The starting design was a nanobody (VHH) modelled against a bacterial transcriptional regulator, with all three CDR loops and part of its framework resting on the target.

Target sequence: MKTLTVKEEEIMGYFWEKGPLFVKQLLEFYDEPRPHFNTLSTIVRGLEEKGFLHHEVFGNTYQYYAVVSRDDFKKKTLKGVISKYFNNSYLGAVSSLVKEEDISVEELKQLIREVENANK

Starting nanobody: EVQLLESGGGEVQPGGSLRLSCAASGFTLSGQMMSWYRQAPGKQREWVSFIGSKGETSYAESVKGRFTISRDNAKNTLYLQMSSLRAEDTAVYYCAKPAVIGGDLYYYWGQGTLVTVKP

Backbone model:
Amino acid sequence: MKTLTVKEEEIMGYFWEKGPLFVKQLLEFYDEPRPHFNTLSTIVRGLEEKGFLHHEVFGNTYQYYAVVSRDDFKKKTLKGVISKYFNNSYLGAVSSLVKEEDISVEELKQLIREVENANK
Amino acid sequence: EVQLLESGGGEVQPGGSLRLSCAASGFTLSGQMMSWYRQAPGKQREWVSFIGSKGETSYAESVKGRFTISRDNAKNTLYLQMSSLRAEDTAVYYCAKPAVIGGDLYYYWGQGTLVTVKP
């Protein structure tokens, strides 16, 4: 899965929350001064080229829609970070969070209990 | 004339299932992009799901894994199969067809069908 810029992620957020959009509709989510139509259109086409959006044809214009969900994007992004910075060690990443006190041992025990109950 | 008629709403217990229907007339549903939206009391209308002209589907995060959009081209009817229903799914559900008319974007909407998930 290709990486996204901050602006690209912002724009994908509109598609994930609002569903299919024409670029004219996307533009209306911006306060004045709004970006130029051509600027947004170029970014949206780039997202399609990266495989995040597809389009439907309506006359001389396109309605775009997300084909990669926010959840799928989150999962793939997390896996990429674990691959790049933790050598594919998922437990190493969790251990790091526990050592940094971002996750308590008690929270981890609670997660284990929840997983064990879901398997029943 | 394009018309959309929703049906299949009703009261259901939490965890229950319903199938909504949207009968289309004035156009052929096959090969058309179609969507479901919903509007809870006092809230803005929100997107639920769509099915593209070639059969691609997409879902809002709040319903992914619980709702399934489909269509029956022989009956010219769009469906939304809802399962594992929750109180927050209570809303009027609308099917929608986008169109561009004279360069302007329009949506054709049905009248809606009410889904109530009882506590």

Nanobody Met33, Trp47 and Phe50 gathered around target Pro20. In CDR2, Ser53 hydrogen-bonded to target Glu56, and the nanobody's own Glu56 to target His54 and Tyr65. CDR3 covered target Phe22 and Phe58 and formed hydrogen bonds with Gln25 and Gln63. Numbering runs sequentially along each chain, following no antibody scheme.

All structures and binding outcomes were computed predictions, untested by experiment. Each mutant was made from the baseline, the best nanobody so far, and replaced it only by ranking higher.

## Mutant 1

Three mutations came together: Ser53 to Thr, Pro98 to Leu and Leu105 to Asn. Ser53 had bonded to target Glu56, Pro98 had touched Phe58, and Leu105 had met Phe22 and Gln25. The mutant ranked far lower. It had no reliable pose, and no single mutation could be blamed.

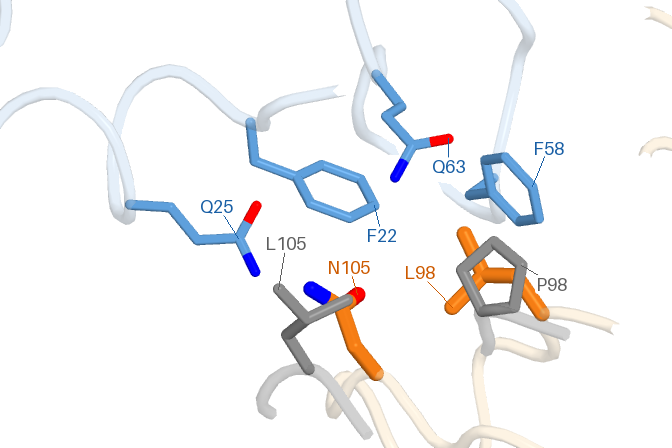
Pro98 to Leu and Leu105 to Asn near target Phe22, Gln25 and Phe58, with old side chains gray, new ones orange and target residues blue. Throughout, dashed lines are the polar contacts of just the one model drawn; the text counts only contacts that most of the models share.

## Mutant 2

In CDR3, Tyr107 to Met replaced a side chain hydrogen-bonded to target Gln25 and Gln63. Predicted binding was essentially unchanged, and tyrosine stayed. Methionine made no lasting contact, suggesting that those bonds were dispensable.

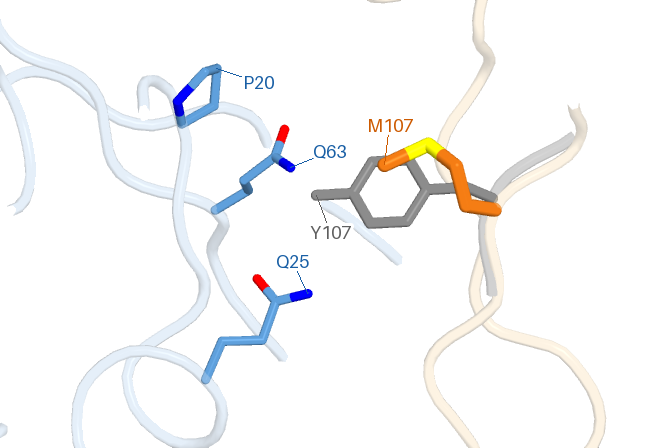
Tyr107 to Met beside target Gln25 and Gln63.

## Mutant 3

Tyr107 to Phe removed the hydroxyl from the same partner of target Gln25 and Gln63. This was predicted to diminish binding sharply, and no dependable pose emerged. Lost hydrogen bonds could not readily explain the result, since methionine had been tolerated.

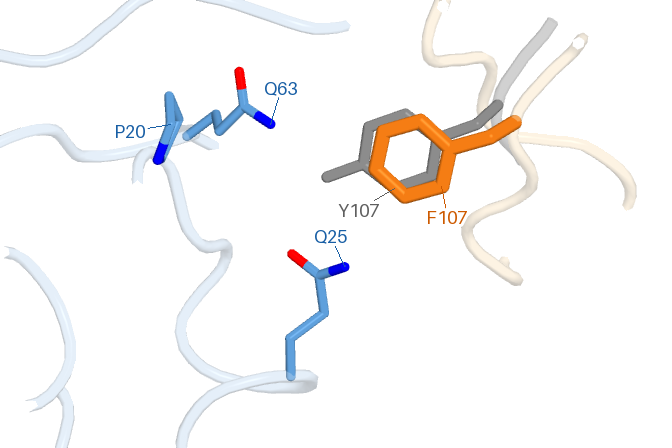
Tyr107 to Phe beside target Gln25 and Gln63.

## Mutant 4

Ser35 to Gly trimmed a CDR1 residue that had no persistent target contact. The mutant ranked higher and became the baseline. Glycine did not engage the target either, so the contacts left the gain unexplained.

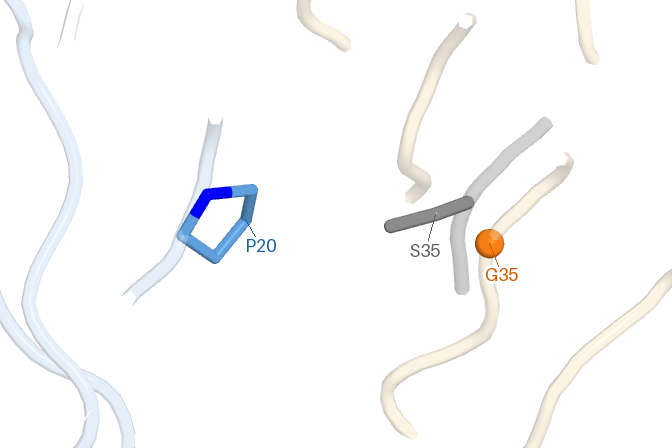
Ser35 to Gly near target Pro20.

## Mutant 5

Ser53 to Pro altered the CDR2 residue that held target Glu56 through both backbone and side chain. Predicted binding fell steeply, with no trustworthy pose. Proline has neither a backbone NH nor a hydroxyl, so it probably could not engage the carboxylate.

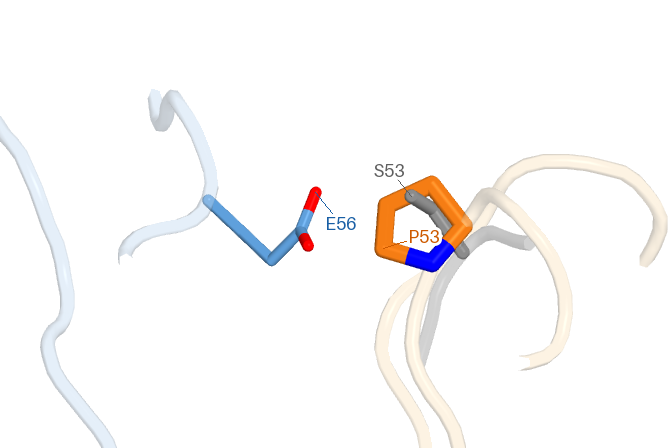
Ser53 to Pro facing target Glu56.

## Mutant 6

Gly52 to Arg was combined with Pro98 to Thr and Tyr107 to Asn. On the target, Gly52 had grazed Glu56, Pro98 had rested on Phe58, and Tyr107 had bonded to Gln25 and Gln63. The combination ranked far lower and could not be placed reliably. Arginine may have crowded the interface, but its effect was not isolated.

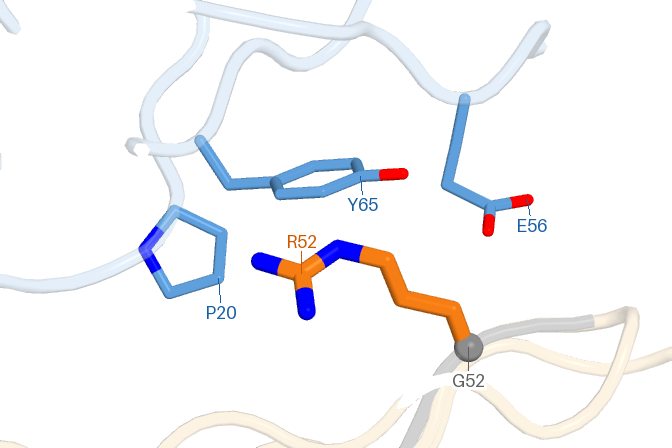
Gly52 to Arg, laid onto the earlier design's pose, with target Pro20, Glu56 and Tyr65.

## Mutant 7

This mutant carried Met33 to Asn, Phe50 to Met and Pro98 to Leu. Met33 had touched target Pro20, Glu56 and Phe58, Phe50 had met Pro20 and Tyr65, and Pro98 had contacted Phe58. A large loss of binding was predicted, and the pose was uncertain. Disrupted nonpolar packing was a plausible joint cause.

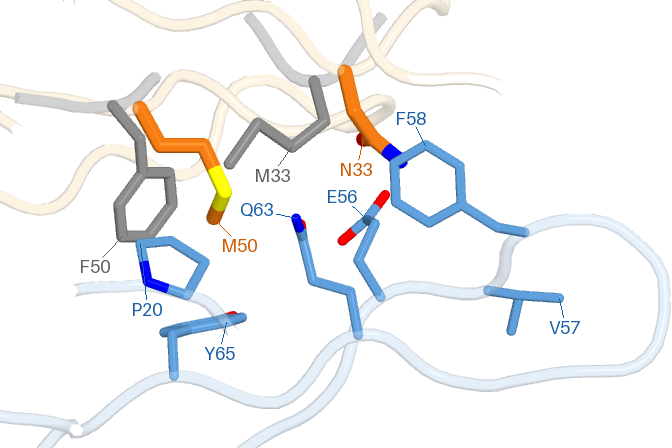
Met33 to Asn and Phe50 to Met around target Pro20, Glu56, Phe58 and Tyr65.

## Mutant 8

Met33 to Leu and Pro98 to Ala accompanied a reversion, Gly35 to Ser. Met33 had lain against target Pro20, Glu56 and Phe58, and Pro98 against Phe58, while Gly35 had no stable contact. The set was predicted to boost binding, and all three mutations entered the baseline.

Leu33 contacted target Pro20, Glu56 and Tyr65, Ser35 brushed Pro20, and Ala98 met both Phe22 and Phe58. Nanobody Lys64 gained a salt bridge to target Asp71, while Tyr107 lost its bond to target Gln63. The loops may have settled better against the aromatic rings, although no mutation could be credited individually.

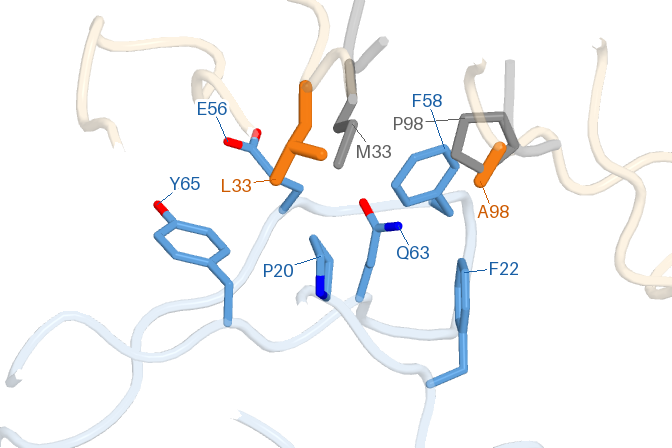
Met33 to Leu and Pro98 to Ala among target Pro20, Phe22, Phe58 and Tyr65.

## Mutant 9

Phe50 to Trp enlarged the CDR2 ring lying on target Pro20 and Tyr65. The mutant ranked lower. Tryptophan kept both partners, so its bulkier ring perhaps fitted the same surface less well.

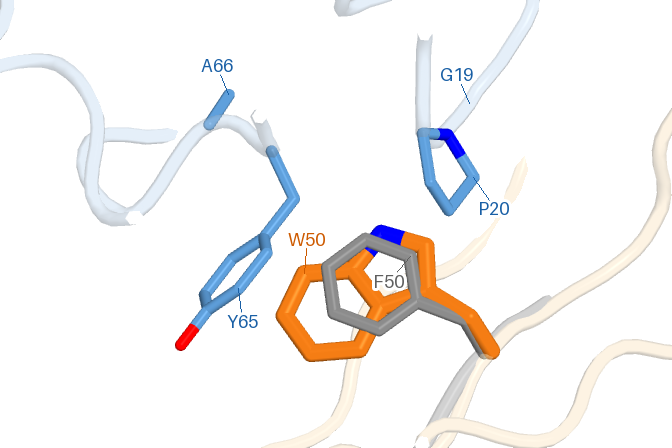
Phe50 to Trp against target Pro20 and Tyr65.

## Mutant 10

Asp104 to Glu lengthened a CDR3 side chain with no regular target partner. The ranking hardly moved, and aspartate was retained. Glutamate also stayed clear of the target and carried the same charge, which likely explained the tolerance.

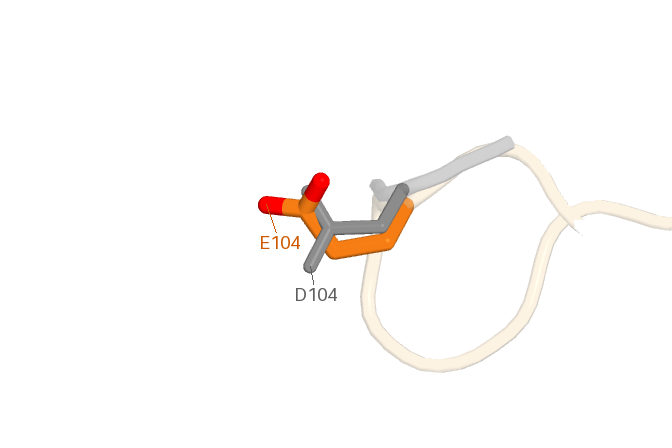
Asp104 to Glu, with no target residue close enough to be drawn.

## Mutant 11

Ala98 to Leu added bulk where CDR3 met target Phe22 and Phe58. The mutation was predicted to diminish binding greatly. No convincing pose formed, possibly because the two rings left room only for a compact residue.

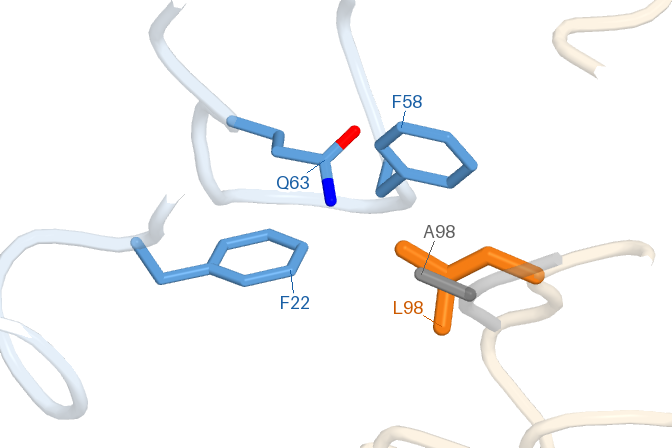
Ala98 to Leu beside target Phe22 and Phe58.

## Mutant 12

Phe50 to Ile exchanged the ring on target Pro20 and Tyr65 for a branched aliphatic group. Predicted binding declined. Isoleucine touched both residues, but nanobody Leu33 lost target Pro20. Nanobody Lys64 moved from target Asp71 to Asp72 and Ser69, and nanobody Ser58 bonded to the backbone of target Ala66. These shifts suggested that phenylalanine helped seat the neighbouring contacts.

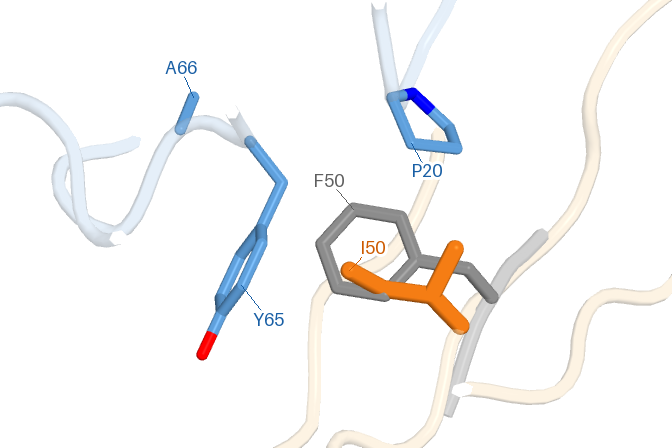
Phe50 to Ile near target Pro20, Tyr65 and Ala66.

## Mutant 13

Gly52 to Asn, Ala98 to Trp and Leu105 to Ser were made together. Gly52 had skimmed target Glu56, Ala98 had touched Phe22 and Phe58, and Leu105 had covered Phe22 and Gln25. The mutant ranked far lower.

Asn52 hydrogen-bonded to target Tyr65 and Trp98 reached Phe22, Gln25 and Phe58, but Ser105 only grazed Gln25. Nanobody Gln32 met target Phe58, and Asp104 paired with target Lys24. However, nanobody Glu56, Lys64 and Tyr107 lost their polar links to target Tyr65, Asp71 and Gln25, respectively. The new contacts apparently did not make up for those lost.

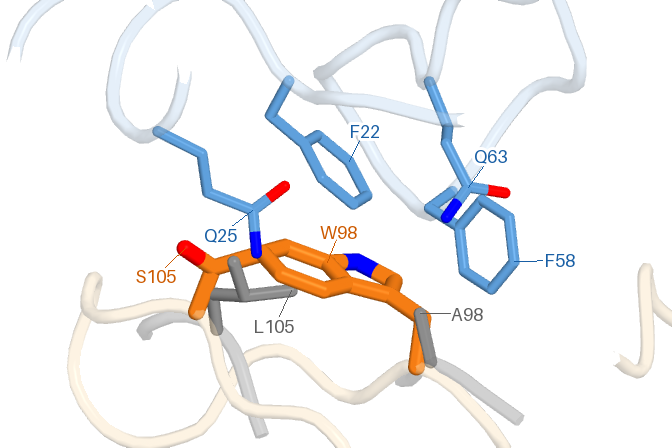
Ala98 to Trp and Leu105 to Ser with target Phe22, Gln25 and Phe58.

## Mutant 14

Gly52 to Ala added a methyl group to a CDR2 residue that scarcely reached target Glu56. The mutant ranked higher and took over as the baseline. Ala52 sat against target Tyr65, probably filling a small gap beside the ring.

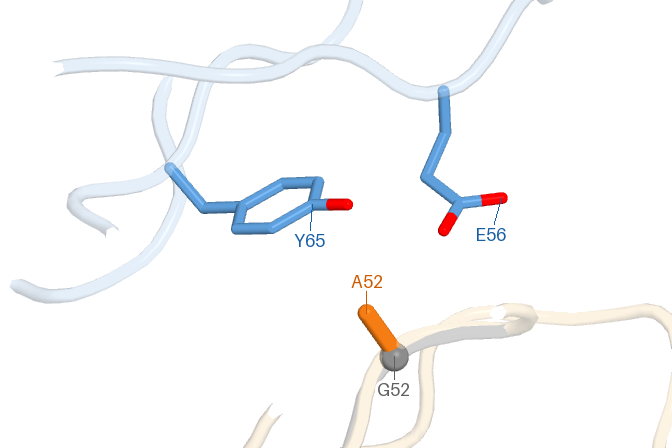
Gly52 to Ala beside target Glu56 and Tyr65.

## Mutant 15

The mutations were Phe50 to Arg, Ser53 to Asn and Leu105 to Tyr. Phe50 had rested on target Pro20 and Tyr65, Ser53 had bonded to Glu56, and Leu105 had touched Phe22 and Gln25. Together they were predicted to diminish binding.

Arg50 kept the old partners and bonded to the backbone of target Ala66, while Tyr105 added target Lys24 and a hydrogen bond to Glu28. Nanobody Lys64 and Asp104 gained polar links to target Ser69 and Lys24, respectively. Asn53, however, touched target Glu56 without hydrogen bonding, and nanobody Glu56 lost its packing against target Tyr65. These losses may have outweighed the gains.

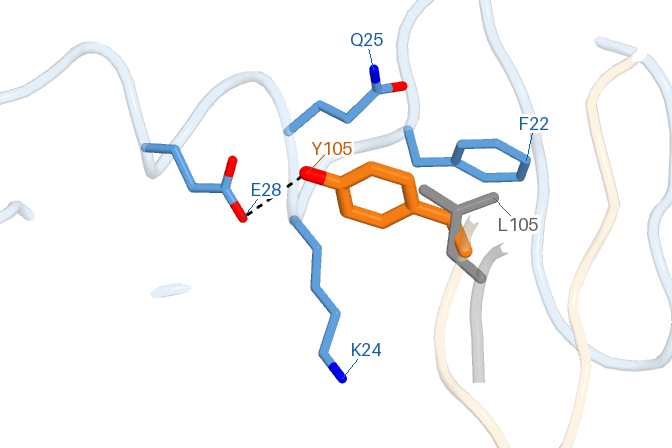
Leu105 to Tyr among target Phe22, Lys24, Gln25 and Glu28.

## Mutant 16

Ser53 to Tyr put an aromatic ring in place of the small hydrogen-bond partner of target Glu56. The mutant ranked far lower and lacked a credible pose. Tyrosine's hydroxyl probably lay too far from the backbone to reproduce serine's grip.

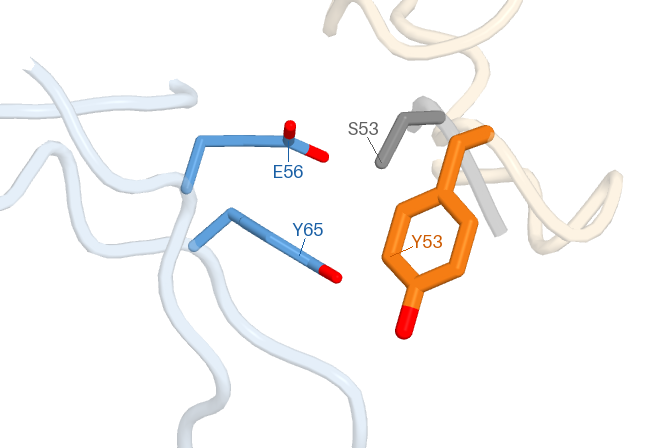
Ser53 to Tyr, laid onto the earlier design's pose, with target Glu56 and Tyr65.

## Mutant 17

Gly31 to Asn joined Leu33 to Asn and Phe50 to Lys. Gly31 had brushed target Glu56, Leu33 had touched Pro20, Glu56 and Tyr65, and Phe50 had shared Pro20 and Tyr65. Predicted binding dropped heavily, leaving the pose unresolved. Polar side chains likely suited this nonpolar patch poorly, though none was tested alone.

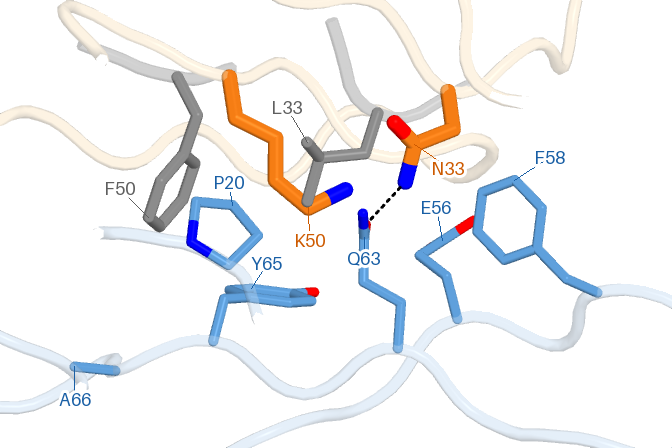
Leu33 to Asn and Phe50 to Lys around target Pro20, Glu56 and Tyr65.

## Mutant 18

Leu33 to Tyr changed the CDR1 side chain lying among target Pro20, Glu56 and Tyr65. The result ranked far below the baseline. No reliable placement emerged, and a site that accepted methionine and leucine may have been too tight for a rigid ring.

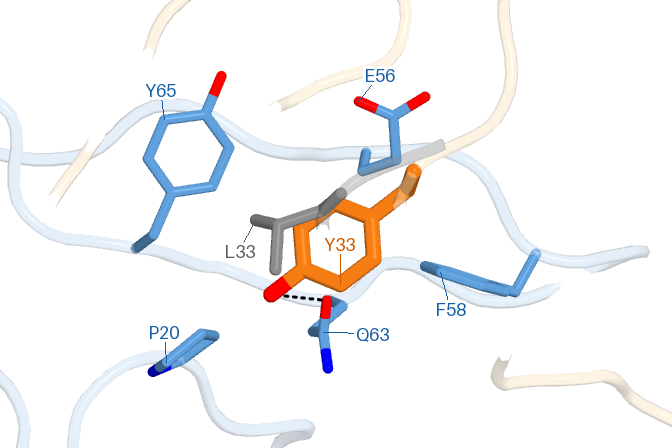
Leu33 to Tyr among target Pro20, Glu56 and Tyr65.

## Mutant 19

Leu33 to Tyr was combined with Ser53 to His and Tyr107 to Thr. Leu33 had contacted target Pro20, Glu56 and Tyr65, while Ser53 and Tyr107 had bonded to target Glu56 and Gln25, respectively. Much weaker binding was predicted, with no settled pose. Tyr33 could have sufficed, given its effect alone.

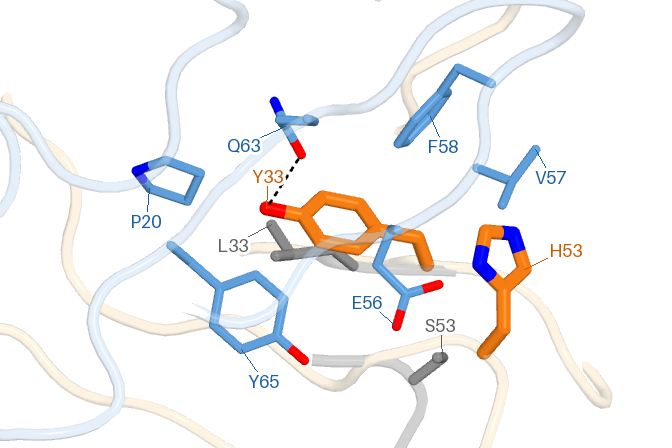
Leu33 to Tyr and Ser53 to His near target Pro20, Glu56 and Tyr65.

## The highest-ranked design

Mutant 14 was the best overall, ranking far higher than the start, with a confidently predicted interface. It carried Met33 to Leu, Gly52 to Ala and Pro98 to Ala, position 35 having returned to serine.

Final nanobody: EVQLLESGGGEVQPGGSLRLSCAASGFTLSGQLMSWYRQAPGKQREWVSFIASKGETSYAESVKGRFTISRDNAKNTLYLQMSSLRAEDTAVYYCAKAAVIGGDLYYYWGQGTLVTVKP

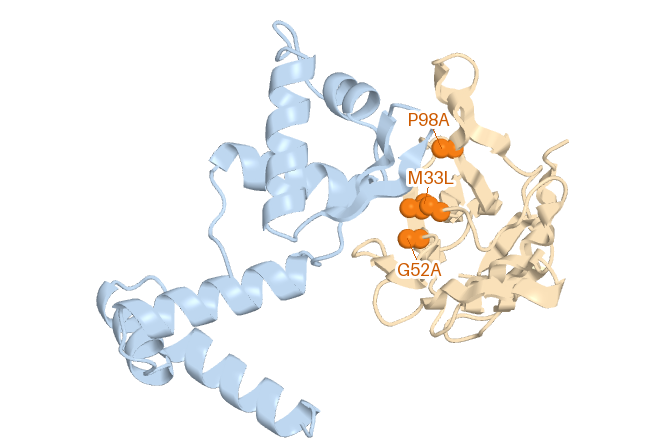
The final complex, with the target pale blue, the nanobody pale orange and side chains that differ from the start as orange spheres.

## What the predictions favored

The predictions favored closely fitted nonpolar side chains on two target patches. At target Pro20 and Tyr65, these were nanobody Leu33, Phe50 and the small Ala52, with framework Trp47 covering target Glu17 to Pro20. At target Phe22 and Phe58, they were a compact Ala98 with Val100 and Leu105. Ala52 raised the ranking on its own, whereas Leu33 and Ala98 did so only within a combination.

Among polar contacts, the predictions favored keeping Ser53, whose backbone and hydroxyl both held target Glu56. The best model also linked nanobody Glu56 to target His54 and Tyr65, and nanobody Lys64 to target Asp71, although neither position was varied. Nanobody Tyr107 bonded to target Gln25 and could give way to methionine, but not to phenylalanine.

The predictions argued against larger rings at nanobody positions 33 and 50, an aliphatic replacement for Phe50, bulk at 98 and replacement of Ser53. Polar substitutions at 33, 50, 52 and 105 also ranked lower, though only tested in combinations. Extra hydrogen bonds and salt bridges brought no predicted benefit when they came at the cost of the existing fit.